# Fitting a minibinder to the tail of a Bacilli topoisomerase

An isoleucine ends the chain of this target, a topoisomerase from Bacilli (possibly a single domain of it). This residue offers a branched hydrophobic side chain for packing and backbone oxygens for hydrogen bonding.

Target sequence: MITPEPDKVIIVEGLTDKKQIEKIITEPVTIICTNGTFGVARFDELLDTYDLDNKEVYILADEDNAGMKLRKQLTRELPHAEHIHVSSEFREVATTPESALATALVSKRINVNPIFLI

The binder is a helical protein of 66 residues.

Starting sequence: NPLEELSEEFWEILAKGSPKMAYVLIQMIEQNPGASPEEAARAFVAELTPEERERLKAKLEELKAQ

The predicted pose of the binder on its target:
């Protein structure tokens, strides 16, 4: 890809998570849905497609077993990636209140619409 | 003017300077470089959708009731 792309990438589990994040953020961010865990070949394709080695990568997955497995898989391949954690109280991104999700995002210096922080 | 009233009300709460509101104000300033704090807050309110305005109004009522 030659066209300029956002410097930041958030990797999430599903489309619902992506849409929730898109509603909250105010800066360009590439959001990748994994739809669960995936094999090595698919991960290599994502690396190449999105140039992940050269991006600020954030992993935002559920705080359940599937999410932890995904984080572990991604961390092995992207050791520089940062992890965004929702409160253990909520466990899932989809059930996290908008204000809590916005706070988690802004704490990692991802700009959010202030309406969600109020 | 309802928009002006909402902007004034919001600014009054921001100006009180609670830690949470200070952080919110910093985000608005960062997203409107070169503006004064009050100008940044007014610009934020002016760009809200109708749904976001109702959300702000409801939140301000909560904060005033505390």
């Amino acid at each position: 890809m030659i066209t300029p792309e956002p410097d930041k990438v958030i990797i999430v589990e599903g489309l619902t998570d992506k849409k929730q994040i898109e509603k909250i953020i105010t800066e360009p961010v590439t959001i990748i849905c994994t739809n669960g865990t995936f094999g090595v070949a698919r991960f290599d394709e994502l690396l190449d497609t999105y140039d992940l080695d050269n991006k600020e990568v954030y992993i935002l997955a559920d705080e359940d077993n599937a999410g932890m497995k995904l984080r572990k898989q991604l961390t092995r391949e992207l050791p520089h990636a940062e992890h965004i954690h929702v409160s253990s109280e909520f466990r899932e991104v989809a059930t996290t209140p908008e204000s809590a999700l916005a706070t988690a995002l802004v704490s990692k210096r991802i700009n959010v619409n202030p309406i969600f922080l109020i | 003017n309802p928009l002006e009233e909402l902007s004034e009300e919001f600014w009054e709460i921001l100006a009180k300077g609670s830690p949470k509101m200070a952080y919110v104000l910093i985000q608005m300033i960062e997203q409107n470089p070169g503006a004064s704090p009050e100008e940044a807050a007014r610009a934020f309110v002016a760009e809200l959708t109708p749904e976001e305005r109702e959300r702000l109004k409801a939140k301000l009522e909560e904060l005033k009731a505390q």

All structures and binding outcomes here are computer predictions, not measurements. Each variant is made from, and compared with, the best design so far, called the template. Substitutions are always in the binder. Residues numbered above 66 are the target's, and the rest are the binder's unless stated otherwise.

## The Val106 and Pro114 surface

Problem: Tyr23 in helix 2 lies against target Val106, and Phe44 in helix 3 covers Pro114, Ile115 and Ile118. What does Tyr23Leu + Phe44Trp do?

Solution: It is predicted to stabilize the complex and becomes the template. Leu23 only grazes Val106 and Leu117, Trp44 keeps the same partners, and Gln31 loses its hydrogen bond to the Val112 backbone. The hydrophobic fit may improve, but neither substitution can be credited alone.

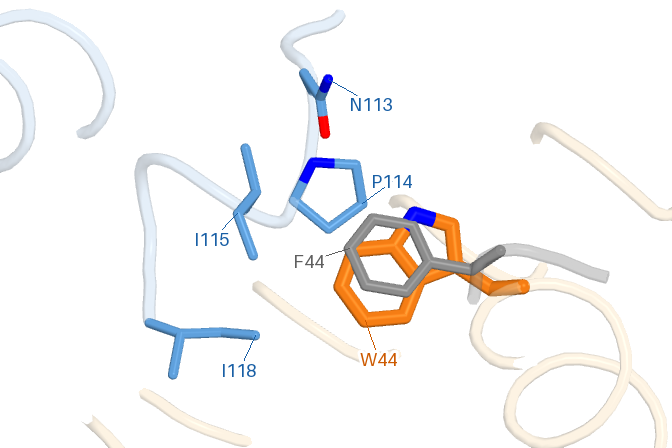
Phe44Trp, with the old side chain gray, the new one orange, and target Asn113, Pro114, Ile115 and Ile118 blue. Each close-up shows one of several predicted models, with close polar atoms joined by dashes; the text goes by what most predictions agree on, which may be fewer bonds.

Problem: Gln27 in helix 2 touches Val106 and hydrogen-bonds to Asn111 and the Val112 backbone. How does Gln27Met fare?

Solution: It matches the template in silico and is not kept. Met27 contacts Val112, Pro114 and Leu117, while Met21 gains contact with Ile118 and Lys20 loses it. New nonpolar packing may offset the missing hydrogen bonds.

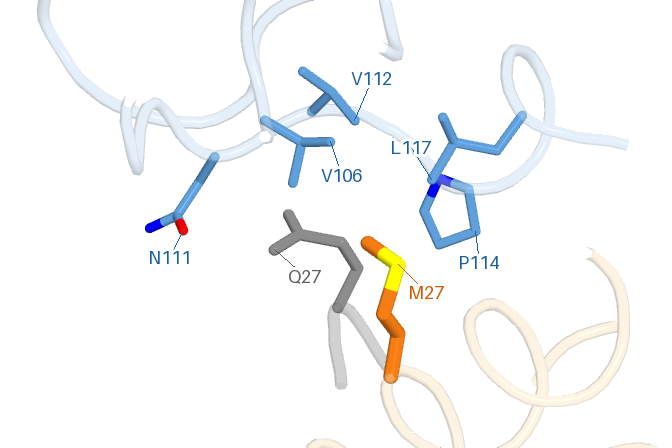
Gln27Met among target Val106, Asn111, Val112, Pro114 and Leu117.

Problem: Leu3 has no lasting target contact, Gln27 bonds to Asn111 and Val112, and Met28 and Trp44 both meet Pro114. What follows from Leu3Pro + Gln27Arg + Met28Arg + Trp44Phe?

Solution: The variant greatly underperforms in silico, and no reliable binding arrangement emerges. Two arginines may suit this largely nonpolar patch poorly, and proline may disturb helix 1.

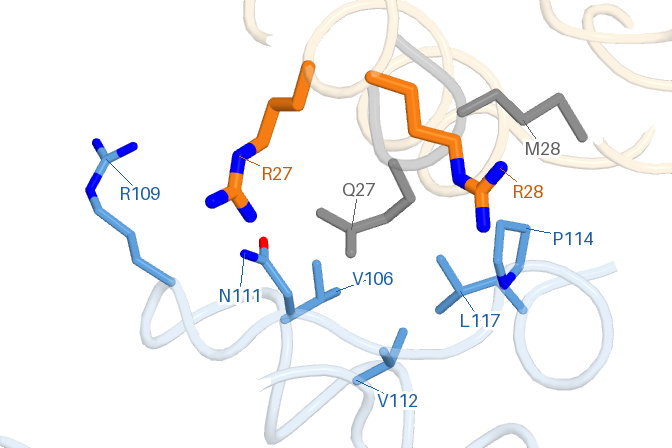
Gln27Arg + Met28Arg, overlaid on the template's pose, near target Val106, Asn111 and Pro114.

## The chain end and its flanks

Problem: Lys20 in helix 2 and Lys59 in helix 4 both touch Ile118, and Lys20 also bonds to its backbone. What is the effect of Lys20Gln + Lys59Arg?

Solution: The pair outperforms the template in silico and is carried forward. Gln20 hydrogen-bonds to Thr103 and the Leu117 backbone, while Arg59 rests against Ile118 and bonds to its backbone. Securing the chain end from two helices plausibly helps.

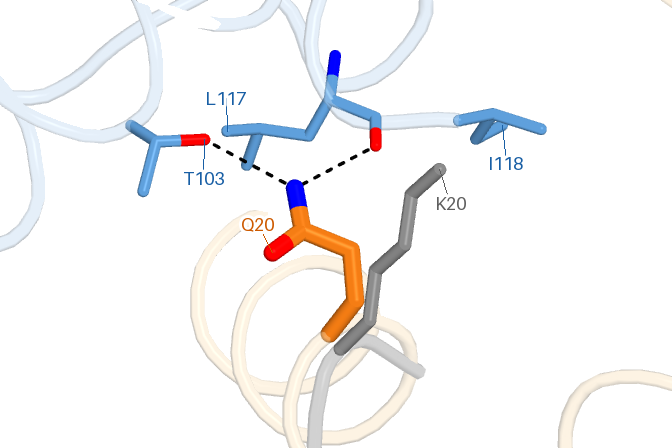
Lys20Gln beside target Thr103, Leu117 and Ile118.

Problem: Leu23 contacts Val106, while Arg55 in helix 4 forms a salt bridge with Glu98 and lies along Ile115 and Phe116. How does Leu23Trp + Arg55Ile compare?

Solution: It is predicted to destabilize the complex. Trp23 reaches Ser107 as well as Val106, but Ile55 retains only Ile115. Losing the salt bridge and the Phe116 contact may outweigh the gains, which include a restored bond from Gln31 to Val112.

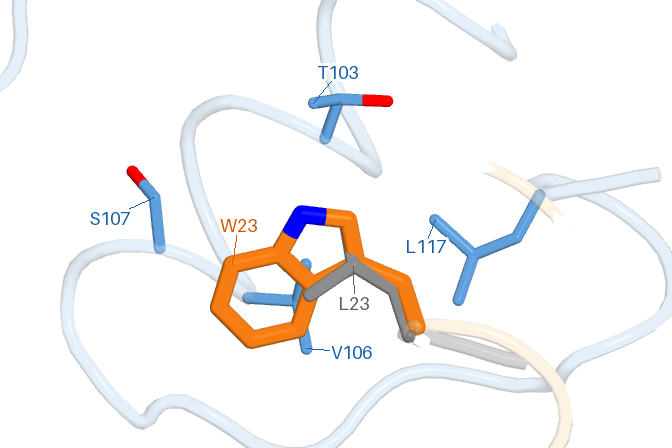
Leu23Trp near target Thr103, Val106, Ser107 and Leu117.

Problem: Along helix 2, Gln20 bonds to Thr103 and Leu117, Leu23 meets Val106, Val24 meets Leu117 and Ile118, and Met28 meets Pro114. What about Gln20Arg + Leu23Phe + Val24Ile + Met28Gln?

Solution: This variant underperforms in silico. Phe23 and Ile24 touch more of the target, but Arg20 loses Thr103, Gln28 scarcely reaches Pro114, and Gln27 loses its bond to Asn111. Added bulk may push the helix away from its polar partners.

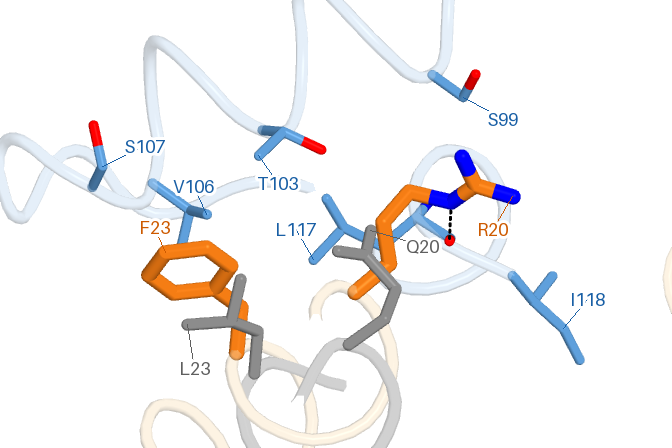
Gln20Arg + Leu23Phe near target Thr103, Val106, Ser107 and Leu117.

Problem: Trp44 covers Pro114, Ile115 and Ile118. What happens with the reversion Trp44Phe alone?

Solution: Predicted stability is essentially unchanged, so Trp44 stays. Phe44 covers the same residues, and Gln31 gains hydrogen bonds to target Thr26 and Val112. Either aromatic ring seems adequate, suggesting that Tyr23Leu mattered more in the first variant.

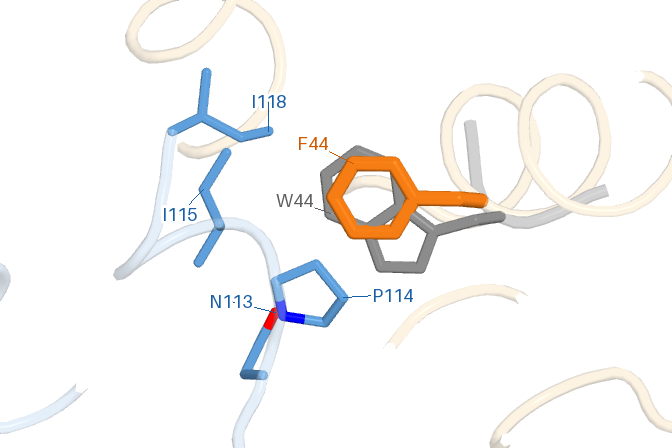
Trp44Phe against target Pro114, Ile115 and Ile118.

## The Asn111 loop and the adjoining tail

Problem: Glu30 in helix 2 only brushes Asn111. What does Glu30Ile do?

Solution: This substitution is predicted to stabilize the complex and joins the template. Ile30 settles against Asn111, although Gln27 loses its packing with Val112. The benefit could come from closer contact, removal of a negative charge, or both.

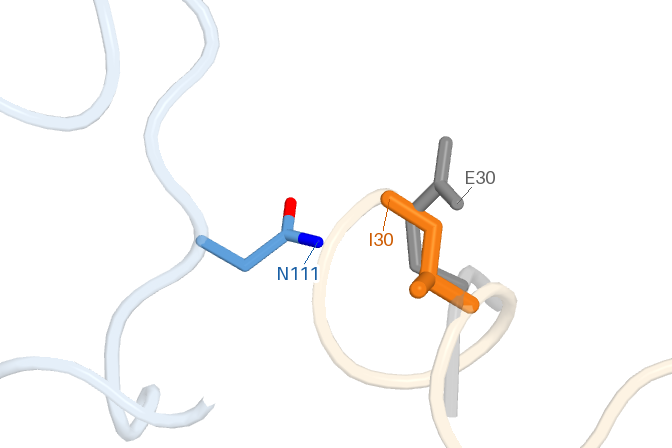
Glu30Ile beside target Asn111.

Problem: Ile30 rests on Asn111, and Trp44 on Pro114, Ile115 and Ile118. How does Ile30Lys + Trp44Phe fare?

Solution: It performs about equally in silico, leaving the template unchanged. Lys30 hydrogen-bonds to Asn111, and Phe44 preserves the ring's contacts. Position 30 apparently can engage Asn111 through either packing or a polar bond.

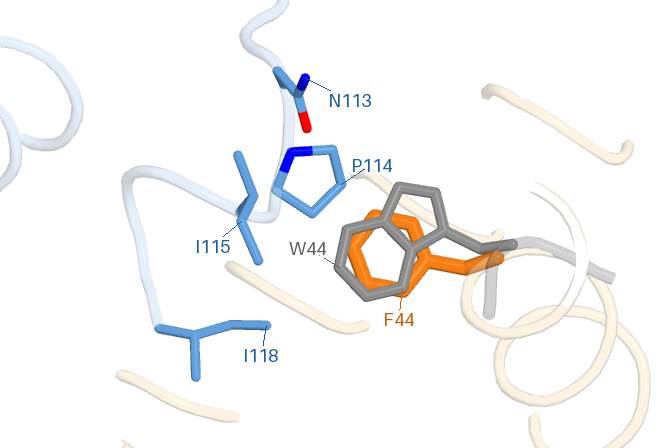
Trp44Phe with target Asn113, Pro114, Ile115 and Ile118.

Problem: Gln20 bonds to Thr103 and Leu117, and Leu56 in helix 4 touches Ile118. What comes of Gln20Phe + Leu56Trp?

Solution: The pair is predicted to destabilize the complex severely, and the binder cannot be placed with confidence. Phenylalanine cannot make glutamine's hydrogen bonds, and tryptophan may crowd Ile118.

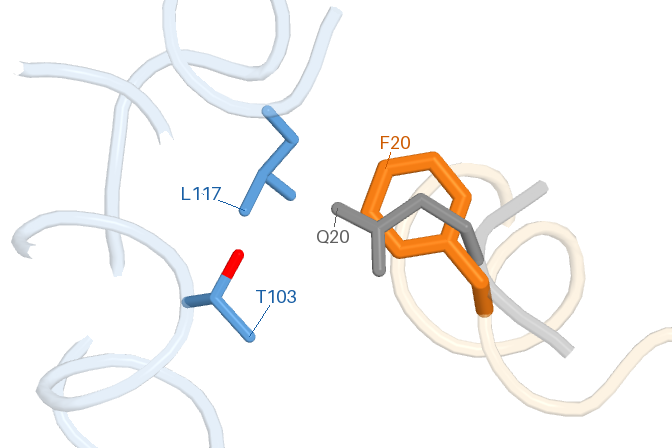
Gln20Phe near target Thr103 and Leu117.

Problem: Phe10 in helix 1 contacts Ile118, and Gln31 skims target Thr26, Val112 and Pro114. Glu47 has no regular target partner, and Glu52 hydrogen-bonds to Asn113. What does Phe10Leu + Gln31Met + Glu47Ser + Glu52Asn do?

Solution: It outperforms the template in silico and replaces it. Met31 packs against Pro114, Asn52 against Ile115, and Met21 against Ile118. Leu10 hardly reaches Ile118, Trp44 leaves it, and the bonds to Asn113 and Thr103 disappear. New packing or reduced negative charge may explain the gain, but the contributions cannot be separated.

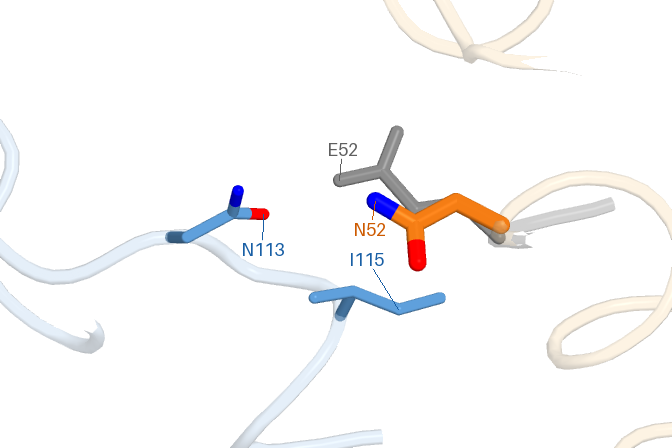
Glu52Asn beside target Asn113 and Ile115.

Problem: Met21 touches Ile118, while Gln27 contacts Val106 and Pro114 and bonds to Asn111 and Val112. How does Met21His + Gln27Ser compare?

Solution: In silico, it underperforms by a wide margin. His21 makes no lasting target contact, and Ser27 keeps only Pro114. Serine is probably too short to replace the lost bonds with broad packing, as methionine seemed to, and the loss at position 21 may add to the cost.

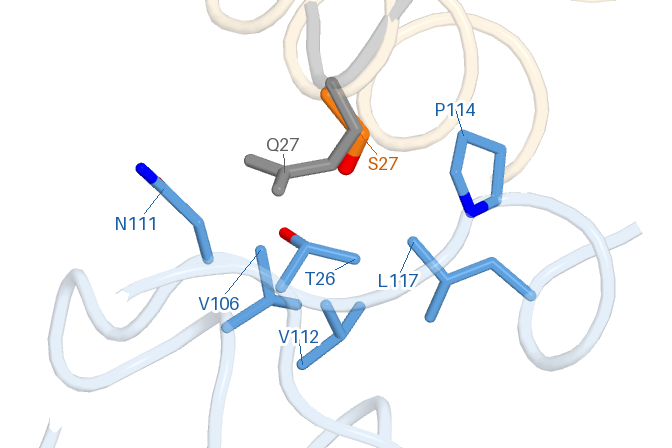
Gln27Ser among target Val106, Asn111, Val112 and Pro114.

Problem: Gln20 bonds to Leu117 and Gln27 to Asn111 and Val112, while Ile30 touches Asn111 and Asn52 touches Ile115. What about Gln20Leu + Gln27Trp + Ile30Lys + Asn52Met?

Solution: This set is predicted to destabilize the complex greatly, leaving no trustworthy bound structure. Removing both glutamine amides while forcing a large ring into the middle of the interface is a possible cause.

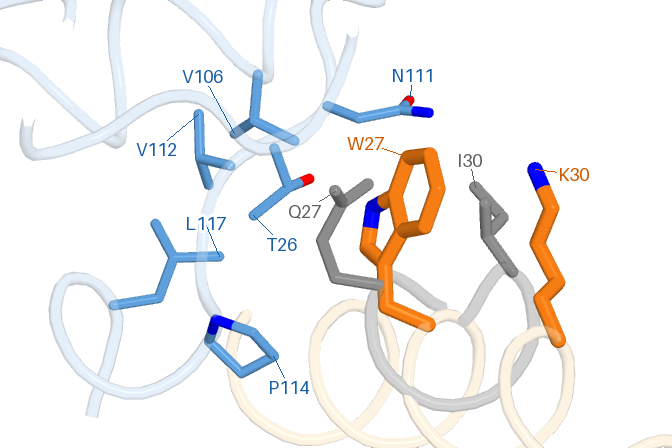
Gln27Trp + Ile30Lys near target Val106, Asn111, Val112 and Pro114.

Problem: Gln20 bonds to Leu117, loop residue Asn32 lacks a steady target partner, Trp44 covers Pro114 and Ile115, and Asn52 meets Ile115. What follows from Gln20Pro + Asn32Gly + Trp44Phe + Asn52Gln?

Solution: The variant underperforms heavily in silico, and its placement is uncertain. Proline removes the side-chain bond to Leu117 and may distort helix 2, while glycine may loosen the loop. Trp44Phe, neutral earlier, is a less likely cause.

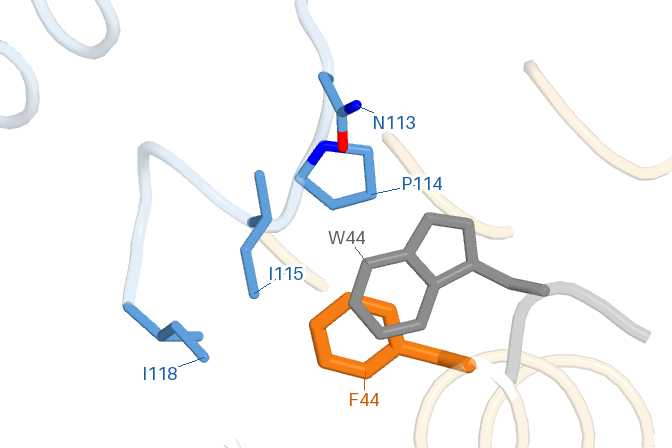
Trp44Phe near target Pro114, Ile115 and Ile118.

## The rim and the pocket around Ile118

Problem: Ile30 contacts Asn111, and Leu63 in helix 4 just reaches Ile118. How does Ile30Trp + Leu63Tyr fare?

Solution: It is predicted to destabilize the complex. Trp30 spreads over target Thr26, Glu27 and Asn111, Tyr63 presses on Ile118, and Met31 gains target Thr26. These added contacts do not explain the result.

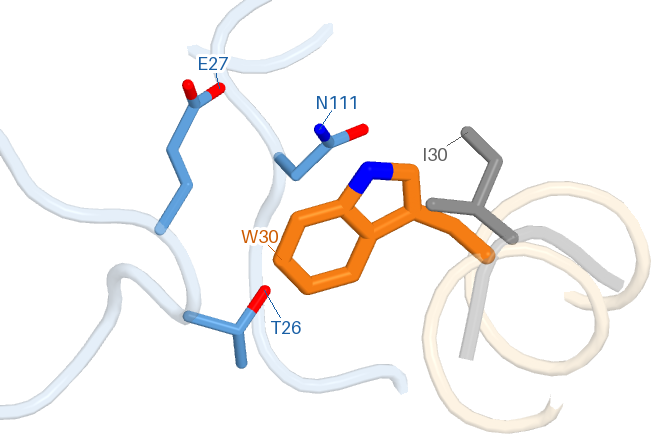
Ile30Trp beside target Thr26, Glu27 and Asn111.

Problem: Arg53 in helix 4 makes no consistent target contact. What does Arg53Leu do?

Solution: Predicted stability stays about level, and the substitution is not adopted. Leu53 also misses the target, which probably explains the indifference.

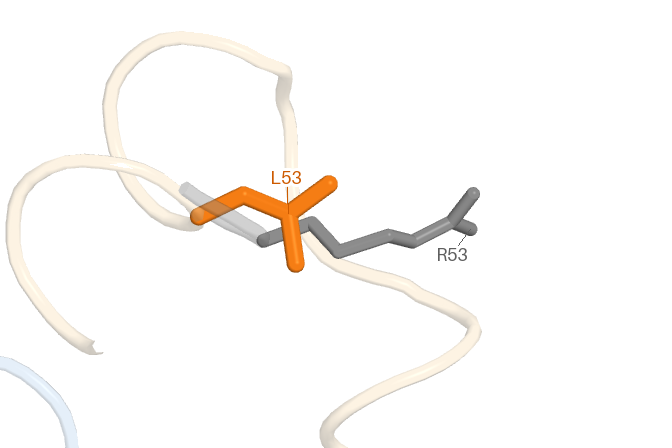
Arg53Leu, with no target residue near enough to draw.

Problem: Leu10 in helix 1 lightly touches Ile118. What is the effect of Leu10Pro?

Solution: This single substitution is predicted to destabilize the complex sharply. Pro10 has no steady target contact, Arg55 loses Phe116, and Arg59 loses its bond to Ile118. Proline probably disrupts helix 1 and thereby shifts helix 4.

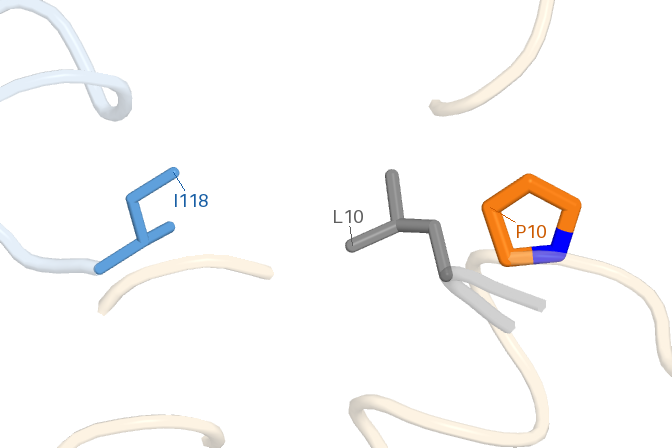
Leu10Pro near target Ile118.

Problem: Val24 contacts Leu117 and Ile118, Met28 contacts Pro114, Arg59 bonds to Ile118, and Leu60 grazes it. How does Val24Met + Met28Gly + Arg59Met + Leu60Phe compare?

Solution: It underperforms drastically in silico and yields no dependable pose. Glycine may weaken helix 2, methionine cannot replace arginine's hydrogen bond, and the larger residues at 24 and 60 may overfill the pocket.

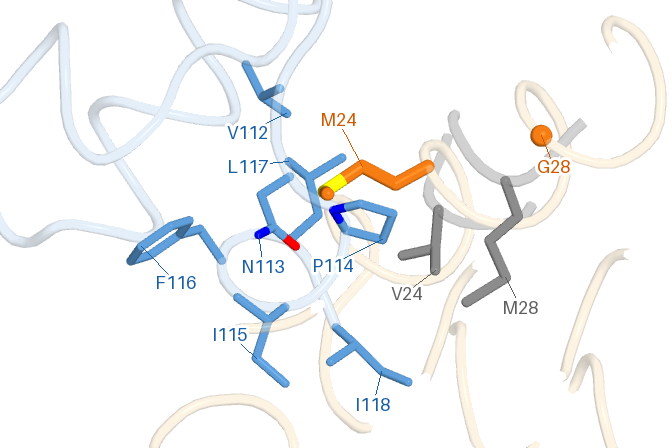
Val24Met + Met28Gly, overlaid on the template's pose, near target Pro114, Leu117 and Ile118.

Problem: Leu10 brushes Ile118, and Ile30 lies against Asn111. What comes of Leu10Ser + Ile30Ser?

Solution: The pair is predicted to destabilize the complex strongly, with no clear binding orientation. Small, polar serines may weaken both the binder's core and its contact with Asn111.

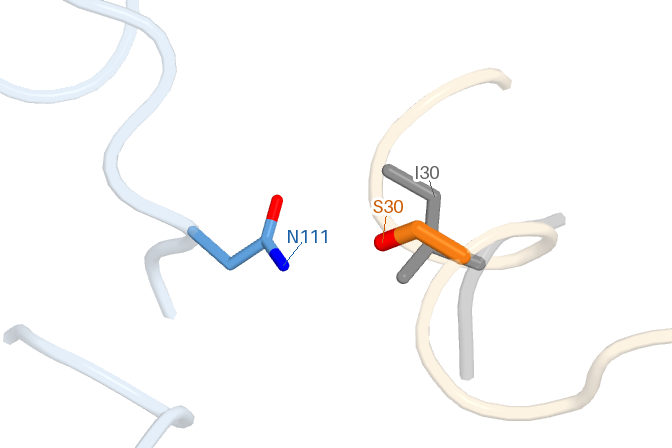
Ile30Ser beside target Asn111.

## The whole interface

The best design carries Phe10Leu + Lys20Gln + Tyr23Leu + Glu30Ile + Gln31Met + Phe44Trp + Glu47Ser + Glu52Asn + Lys59Arg. It far outperforms the starting design in silico, and its interface is predicted with confidence.

Final sequence: NPLEELSEELWEILAKGSPQMALVLIQMIIMNPGASPEEAARAWVASLTPENRERLKARLEELKAQ

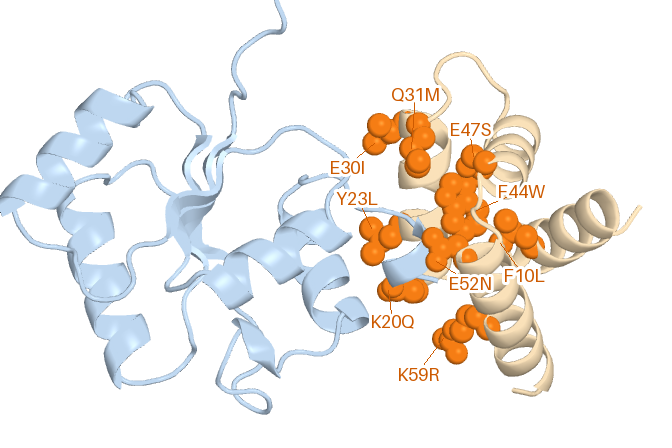
The final complex, with the target pale blue, the binder pale orange, and side chains that differ from the start as orange spheres.

The predictions favor a hydrophobic cradle for the target's tail. Met21, Val24 and Leu56 surround Ile118, while Met28, Met31 and either tryptophan or phenylalanine at 44 cover Pro114. Asn52 adds packing against Ile115.

Around this cradle they favor long polar side chains: Gln20 and Arg59 bond to the backbone at the chain end, and Arg55 pairs with Glu98. Position 27 appears to need reach, supplied by glutamine or methionine, and position 30 accepts isoleucine or lysine against Asn111.

They disfavor proline at position 10, even though that position has little target contact. Combined substitutions also suggest avoiding serine at 10, 27 and 30, nonpolar replacements at 20, 55 and 59, polar residues or glycine at 28, and extra aromatic bulk at 23, 27 and 30 or on helix 4 near Ile118. Touching more of this target does not by itself improve predicted binding.